Biochemist: The target is a response regulatory domain-containing protein from Rubrobacteraceae.

Target sequence: MERMEADSKPRVLLANEPRSYRQAIASVLRSLRPELEVKEMEPGALDRELRRSVPQLVICSRATPAVRGTAPAWVELYTDHGPLSSVAIGKETSTVSEIDLADILLIVDRAMAR

Starting binder: MTDIEKFYLKVKSSLEDDIAESEEKIAKEEDEEKREKAKEEVLKNIERVIKAYLTYVKIKRAQEN

Computed backbone of the complex, before any changes:
């Protein structure tokens, strides 16, 4: 088999609210993990993007049925505007209280290691 | 300009835009309960963005040493 995925970057989709936090996460990932393809979008575009191409990780504020059923890893930030976020990587699901940037970087690294 | 300064300026600008949009919506909201919840969410967002900035600075400083 060829090394055909060698020149494609693993993709992370960012569709969380608000835009400023989404942009902050995107800027950090682009700076600290330049090997990733980071794509920001409005939450309403997320399900359509999943139908076109499946990313390695989705970071969002509301994990829709399409996200839960399609993405190999996803994060739902601050569920219901509360302090808890949900993380799914493969079949493992966990919860993070007061998720911060360091947590997000670790989750990204774990998702990319698959 | 340093990576930290670039990050600060970009995030600050985006946060100012979000706050302005939120203030406009808050000013138009007639339901007092919805208005107060919107104000609280703006403050939570500011806190989250600031914490992200501070964490990024800590990481960058650790990498540069």
């Amino acid at each position: 088999m060829e090394r055909m995925e060698a020149d494609s970057k693993p993709r992370v989709l960012l569709a969380n609210e608000p835009r400023s936090y989404r942009q902050a996460i995107a800027s950090v990932l682009r700076s600290l993990r330049p090997e990733l393809e980071v794509k920001e979008m409005e939450p309403g575009a997320l399900d359509r993007e999943l139908r076109r191409s499946v990313p390695q990780l989705v970071i969002c504020s509301r994990a829709t049925p399409a996200v839960r059923g399609t993405a190999p890893a996803w994060v739902e930030l601050y569920t219901d505007h509360g302090p808890l976020s949900s993380v799914a990587i493969g079949k493992e699901t966990s919860t993070v209280s007061e998720i911060d940037l360091a947590d997000i970087l670790l989750i990204v690294d774990r998702a990319m290691a698959r | 300009m340093t990576d930290i300064e670039k990050f600060y300026l970009k995030v600050k600008s985006s946060l100012e835009d979000d706050i302005a949009e939120s203030e406009e919506k808050i000013a138009k909201e007639e339901d007092e309960e919805k208005r107060e919840k919107a104000k609280e969410e703006v403050l939570k967002n500011i806190e989250r963005v600031i914490k992200a900035y501070l964490t990024y600075v800590k990481i960058k400083r650790a990498q540069e040493n």

Structural biologist: Every structure and binding effect here is computed; none is measured.

Biochemist: Hypothetically, would swapping the binder's valine 49 to asparagine make binding worse or better?

Structural biologist: Worse, as predicted. Val49, in the second helix, rests against the target's Ser20 and Tyr21. Asparagine adds a hydrogen bond to Ser20 but loses Tyr21, so nonpolar contact with that ring seems more valuable. The starting design remains the incumbent, our best so far.

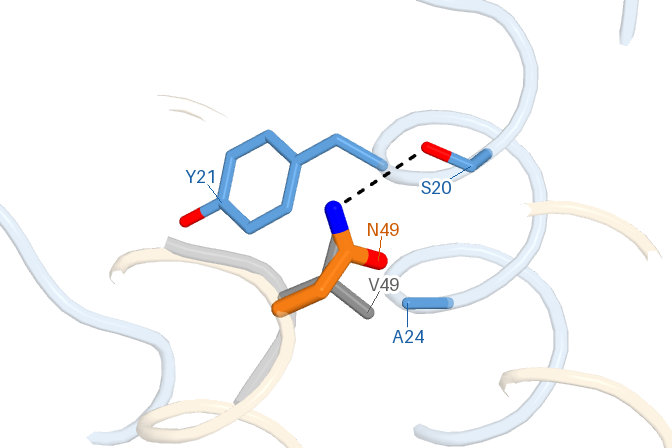
Valine 49 to asparagine near Ser20, Tyr21 and Ala24, with the old side chain gray, the new one orange and target residues blue. Dashes in these pictures mark polar contacts in a single prediction; the text goes by what most predictions agree on, which may be fewer bonds.

Biochemist: Estimate whether leucine 15 to lysine improves, impairs or maintains binding.

Structural biologist: It likely impairs it severely. Leu15, in the first helix, meets the target's Ser20. With lysine, no reliable binding arrangement emerges. Perhaps a charge is hard to accommodate there.

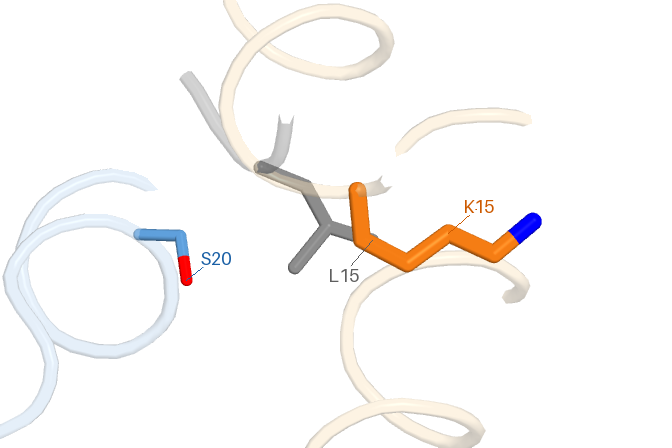
Leucine 15 to lysine beside the target's Ser20.

Biochemist: With alanine 52 to lysine, is binding tightened or loosened?

Structural biologist: Greatly loosened, by the look of the prediction. Ala52 only grazes the target's Tyr21 and Leu101, and the lysine variant cannot be placed with confidence. I suspect a long, charged side chain has no room between those largely nonpolar neighbors.

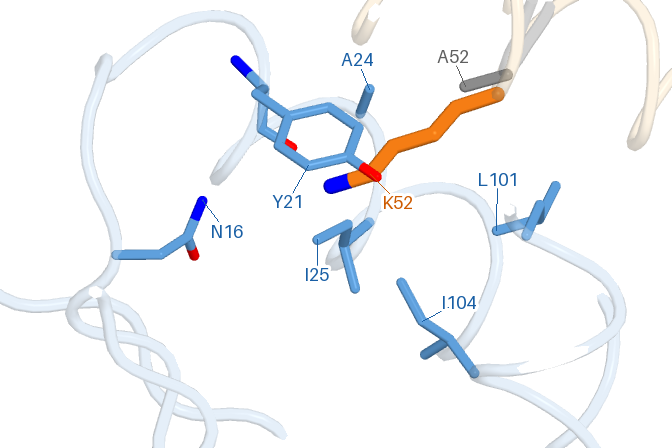
Alanine 52 to lysine, laid onto the earlier pose, near the target's Tyr21, Ala24, Ile25 and Leu101.

Biochemist: Would valine 11 to leucine with glutamate 41 to isoleucine make a worse binder or a better one?

Structural biologist: Better, in the model, and this becomes the incumbent. Leu11 keeps valine's contact with the target's Ala24, while Ile41 lies against the target's His81 without glutamate's hydrogen bond. The binder's Arg48 gains a hydrogen bond to the Gly82 backbone and gives up Tyr21, which Ala52 now meets. The binder's Tyr56 stops packing against Ser31 and Leu32. Extra nonpolar surface may help, but neither swap can be credited alone.

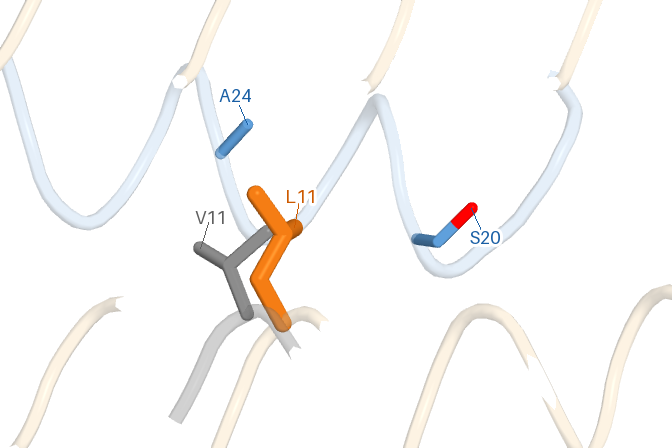
Valine 11 to leucine near the target's Ser20 and Ala24.

Biochemist: Estimate the effect of leucine 11 to isoleucine, serine 14 to tyrosine, aspartate 18 to tyrosine and tyrosine 56 to phenylalanine.

Structural biologist: They likely improve binding, and all carry forward. Ile11 stays on the target's Ala24. Where serine met only Ser20, Tyr14 also covers Gln23 and Ala24 and hydrogen-bonds to Ser27. Tyr18 gives up aspartate's hydrogen bonds to Ser20 but lies against both it and Pro18. Phe56 extends from Val28 to Ser31 and Leu32. Elsewhere, the binder's Arg48 regains Tyr21, while Ala52 loses it and Leu15 leaves Ser20. Broader aromatic coverage plausibly explains the combined gain.

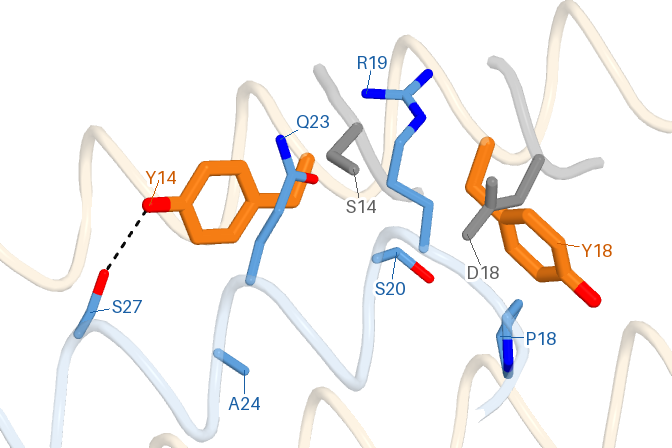
Serine 14 to tyrosine and aspartate 18 to tyrosine, facing the target's Pro18, Ser20, Gln23, Ala24 and Ser27.

Biochemist: Does phenylalanine 56 to isoleucine with isoleucine 59 to phenylalanine tighten or loosen binding?

Structural biologist: It loosens it sharply, by prediction, so the incumbent stays. Ile56 keeps the target's Val28 and Leu32 but loses Ser31. Phe59 keeps Leu32 and adds Leu105, while the binder's Phe7 slips off Val28. Moving the ring along the helix may spoil the fit, even though both positions stay hydrophobic.

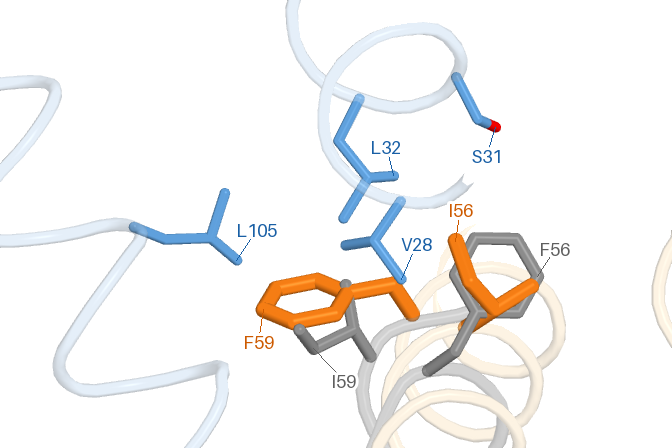
Phenylalanine 56 to isoleucine and isoleucine 59 to phenylalanine near the target's Val28, Ser31, Leu32 and Leu105.

Biochemist: Hypothetically, is the binder worse or better with isoleucine 41 to alanine, lysine 44 to histidine, asparagine 45 to alanine and phenylalanine 56 to methionine?

Structural biologist: Far worse, as computed, with no dependable placement. In the incumbent, Ile41 meets the target's His81, Lys44 brushes it, Asn45 meets Pro18, and Phe56 covers Val28, Ser31 and Leu32. Trimming side chains at both ends of this helix may remove too much support, but I cannot single out a swap.

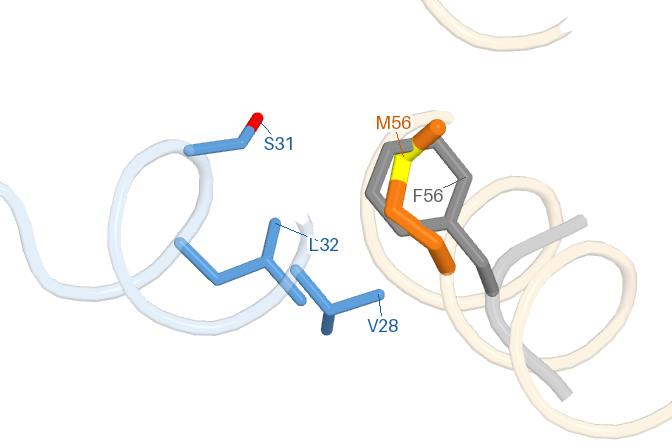
Phenylalanine 56 to methionine beside the target's Val28, Ser31 and Leu32.

Biochemist: What is your estimate for tyrosine 14 to serine?

Structural biologist: It likely impairs binding. Serine touches the target's Ser20 and hydrogen-bonds to Gln23, but loses the packing on Gln23 and Ala24 and the bond to Ser27. The binder's Tyr18 also leaves Ser20, and Ala52 leaves Leu101. This lone reversal supports keeping Tyr14, probably for its reach along the target helix.

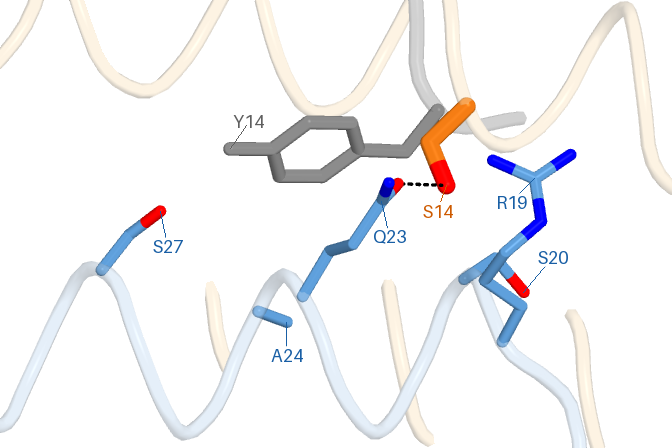
Tyrosine 14 to serine near the target's Ser20, Gln23, Ala24 and Ser27.

Biochemist: With isoleucine 41 to glutamine, is binding tightened or loosened?

Structural biologist: Seemingly neither, in the prediction. Glutamine also rests on the target's His81, though the binder's Phe7 loses Ala24. Position 41 apparently need not be hydrophobic. The incumbent keeps isoleucine.

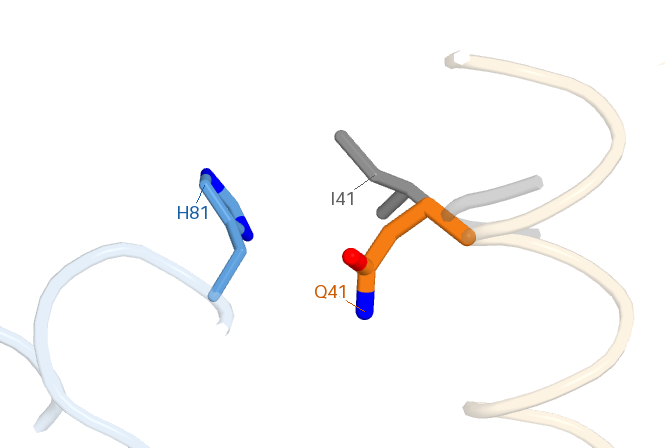
Isoleucine 41 to glutamine beside the target's His81.

Biochemist: Would asparagine 45 to histidine make the binder worse or better?

Structural biologist: Much worse, according to the model. Histidine still meets the target's Pro18, and the only loss is between the binder's Ala52 and Leu101. The ring may be an awkward fit, but the contacts do not explain so large a drop.

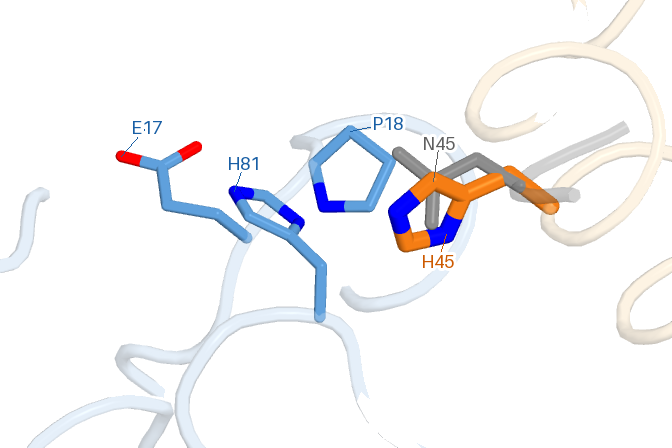
Asparagine 45 to histidine near the target's Glu17, Pro18 and His81.

Biochemist: Estimate what glutamate 21 to glutamine with lysine 60 to glutamate does.

Structural biologist: The pair likely impairs binding. Neither residue at binder position 21 holds a steady contact in this comparison, although Glu21 pairs with the target's Arg19 in the starting design. Position 60 skims Leu32 either way, and the binder's Phe56 loses Ser31. Altered charge may matter, but the contacts say little.

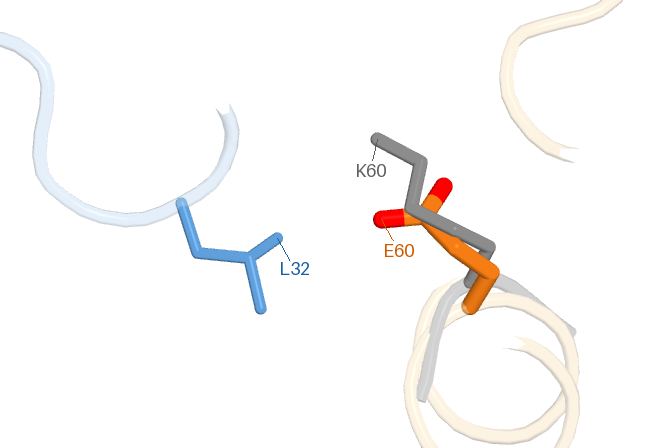
Lysine 60 to glutamate near the target's Leu32.

Biochemist: Is binding tightened or loosened by lysine 60 to proline?

Structural biologist: Greatly loosened, by the look of the model. Only a glancing contact with the target's Leu32 disappears. Proline lacks the backbone hydrogen that a helix needs, so it may distort the stretch carrying the binder's Phe56 and Ile59.

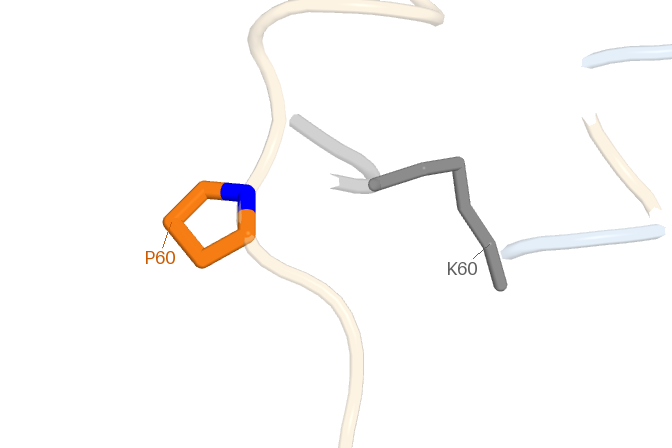
Lysine 60 to proline, with the old binder laid onto the new pose and no target residue close enough to draw.

Biochemist: Hypothetically, would isoleucine 11 to valine, lysine 12 to glycine, tyrosine 14 to serine and isoleucine 41 to glutamine be worse or better?

Structural biologist: Worse, as predicted. Val11 touches the target's Gln23 as well as Ala24, Gly12 stays clear, Ser14 hydrogen-bonds to Gln23 and the Ser20 backbone, and Gln41 bonds to His81. The binder's Asp3 also bonds to Ser31. However, Tyr14's broad coverage is gone, Tyr18 leaves Ser20, Ala52 leaves Leu101, and the binder's Lys10 nears the similarly charged Arg30. The new hydrogen bonds apparently cannot compensate, and glycine may also weaken the helix.

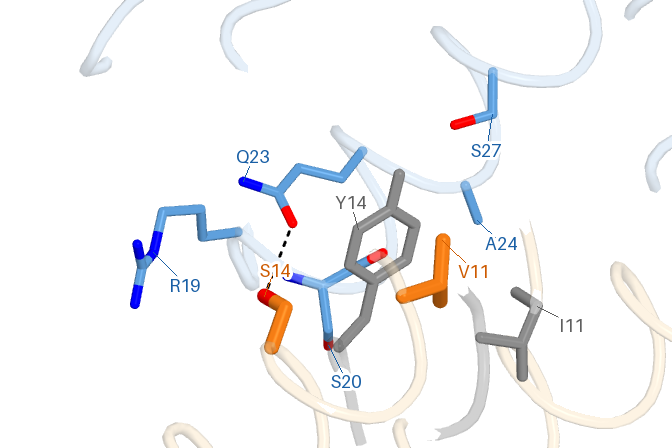
Tyrosine 14 to serine and isoleucine 11 to valine near the target's Ser20, Gln23, Ala24 and Ser27.

Biochemist: Give me an estimate for phenylalanine 7 to tyrosine, isoleucine 11 to valine, alanine 52 to lysine and phenylalanine 56 to methionine.

Structural biologist: They likely impair binding severely, and no convincing complex forms. The original residues cover the target's Ala24, Ser27, Val28, Ser31, Leu32 and Leu101. Lys52 is the natural suspect, given its earlier effect alone, but the others may contribute.

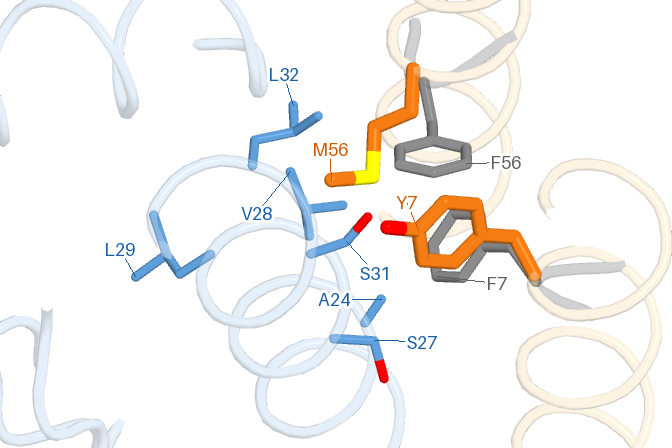
Phenylalanine 7 to tyrosine and phenylalanine 56 to methionine, laid onto the earlier pose, near the target's Ala24, Ser27, Val28, Ser31 and Leu32.

Biochemist: With phenylalanine 7 to methionine, is binding tightened or loosened?

Structural biologist: Tightened, the prediction suggests, making this the incumbent. Methionine keeps the target's Ser27 and Val28 but gives up Ala24, which the binder's Ile11 and Tyr14 already cover. No new contact explains the gain; a flexible side chain may simply settle more easily than a ring.

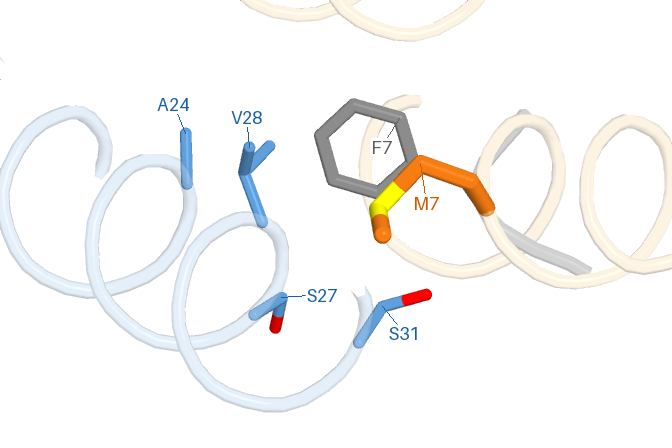
Phenylalanine 7 to methionine near the target's Ala24, Ser27, Val28 and Ser31.

Biochemist: Would lysine 12 to glutamine make the binder worse or better?

Structural biologist: Neither, as modelled. Neither side chain engages the target steadily, and both suit a helix. The incumbent keeps lysine.

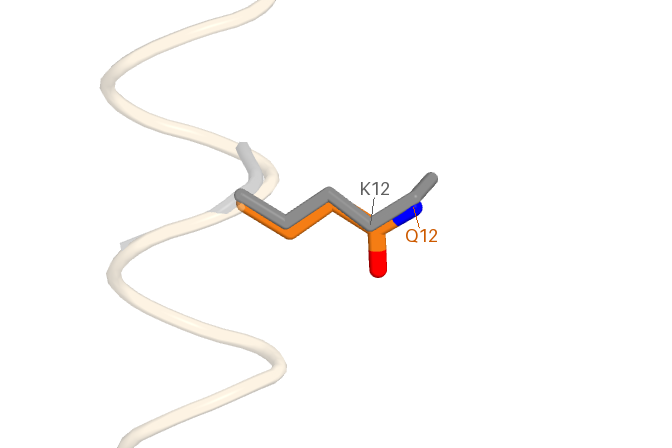
Lysine 12 to glutamine, with no target residue close enough to draw.

Biochemist: Estimate the effect of glutamate 21 to tryptophan, isoleucine 41 to threonine, asparagine 45 to aspartate and phenylalanine 56 to histidine.

Structural biologist: Together they likely impair binding. Trp21 loses the salt bridge to the target's Arg19, and Thr41 loses His81. Asp45 stays on Pro18. His56 keeps Val28 and Leu32 and trades packing on Ser31 for a hydrogen bond, while the binder's Lys60 settles against Leu32. The lost contacts, or a more polar ring on hydrophobic neighbors, could be responsible.

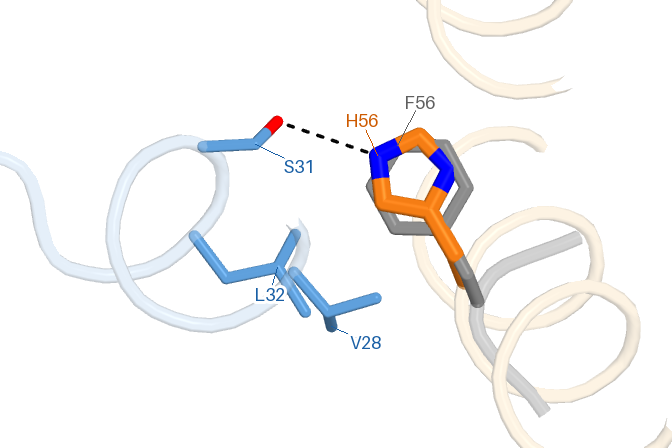
Phenylalanine 56 to histidine beside the target's Val28, Ser31 and Leu32.

Biochemist: Which design is best overall?

Structural biologist: The incumbent with Met7, Ile11, Tyr14, Tyr18, Ile41 and Phe56. It is predicted to bind far better than the start, with a confidently modelled interface.

Final sequence: MTDIEKMYLKIKSYLEDYIAESEEKIAKEEDEEKREKAKEIVLKNIERVIKAYLTFVKIKRAQEN

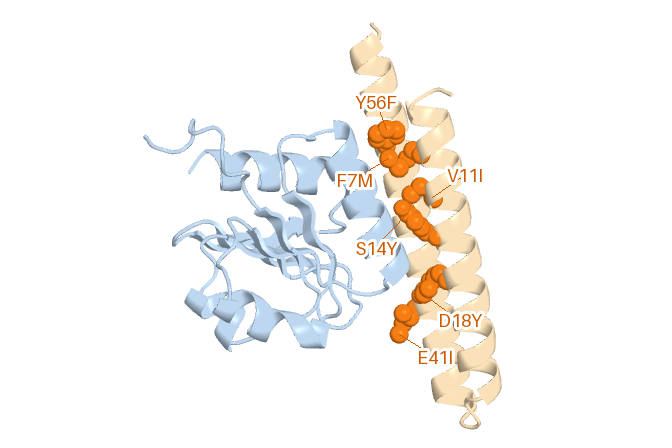
The final complex, with the target pale blue, the binder pale orange and side chains that differ from the start as orange spheres.

Biochemist: What does this target want from a binder?

Structural biologist: The predictions favor broad, largely nonpolar coverage of the target helix from Ser20 to Leu32. On the binder's first helix, that means flexible Met7 against Val28, aliphatic Ile11 against Ala24, and Tyr14 stretching from Ser20 to Ser27. Tyr18 covers Pro18 and Glu21 can pair with Arg19, though neither is tested alone.

On the second helix, they favor compact Asn45 by the target's Pro18, Arg48 against Tyr21 and Tyr78, nonpolar Val49 by Tyr21, small Ala52 with Thr55 by Leu101, and aromatic Phe56 with aliphatic Ile59 at Leu32. Binder positions 12 and 41 tolerate glutamine.

They argue against lysine at binder positions 15 or 52, histidine at 45, proline at 60, moving the ring from 56 to 59, and giving up packing at 14 or 49 for small polar side chains.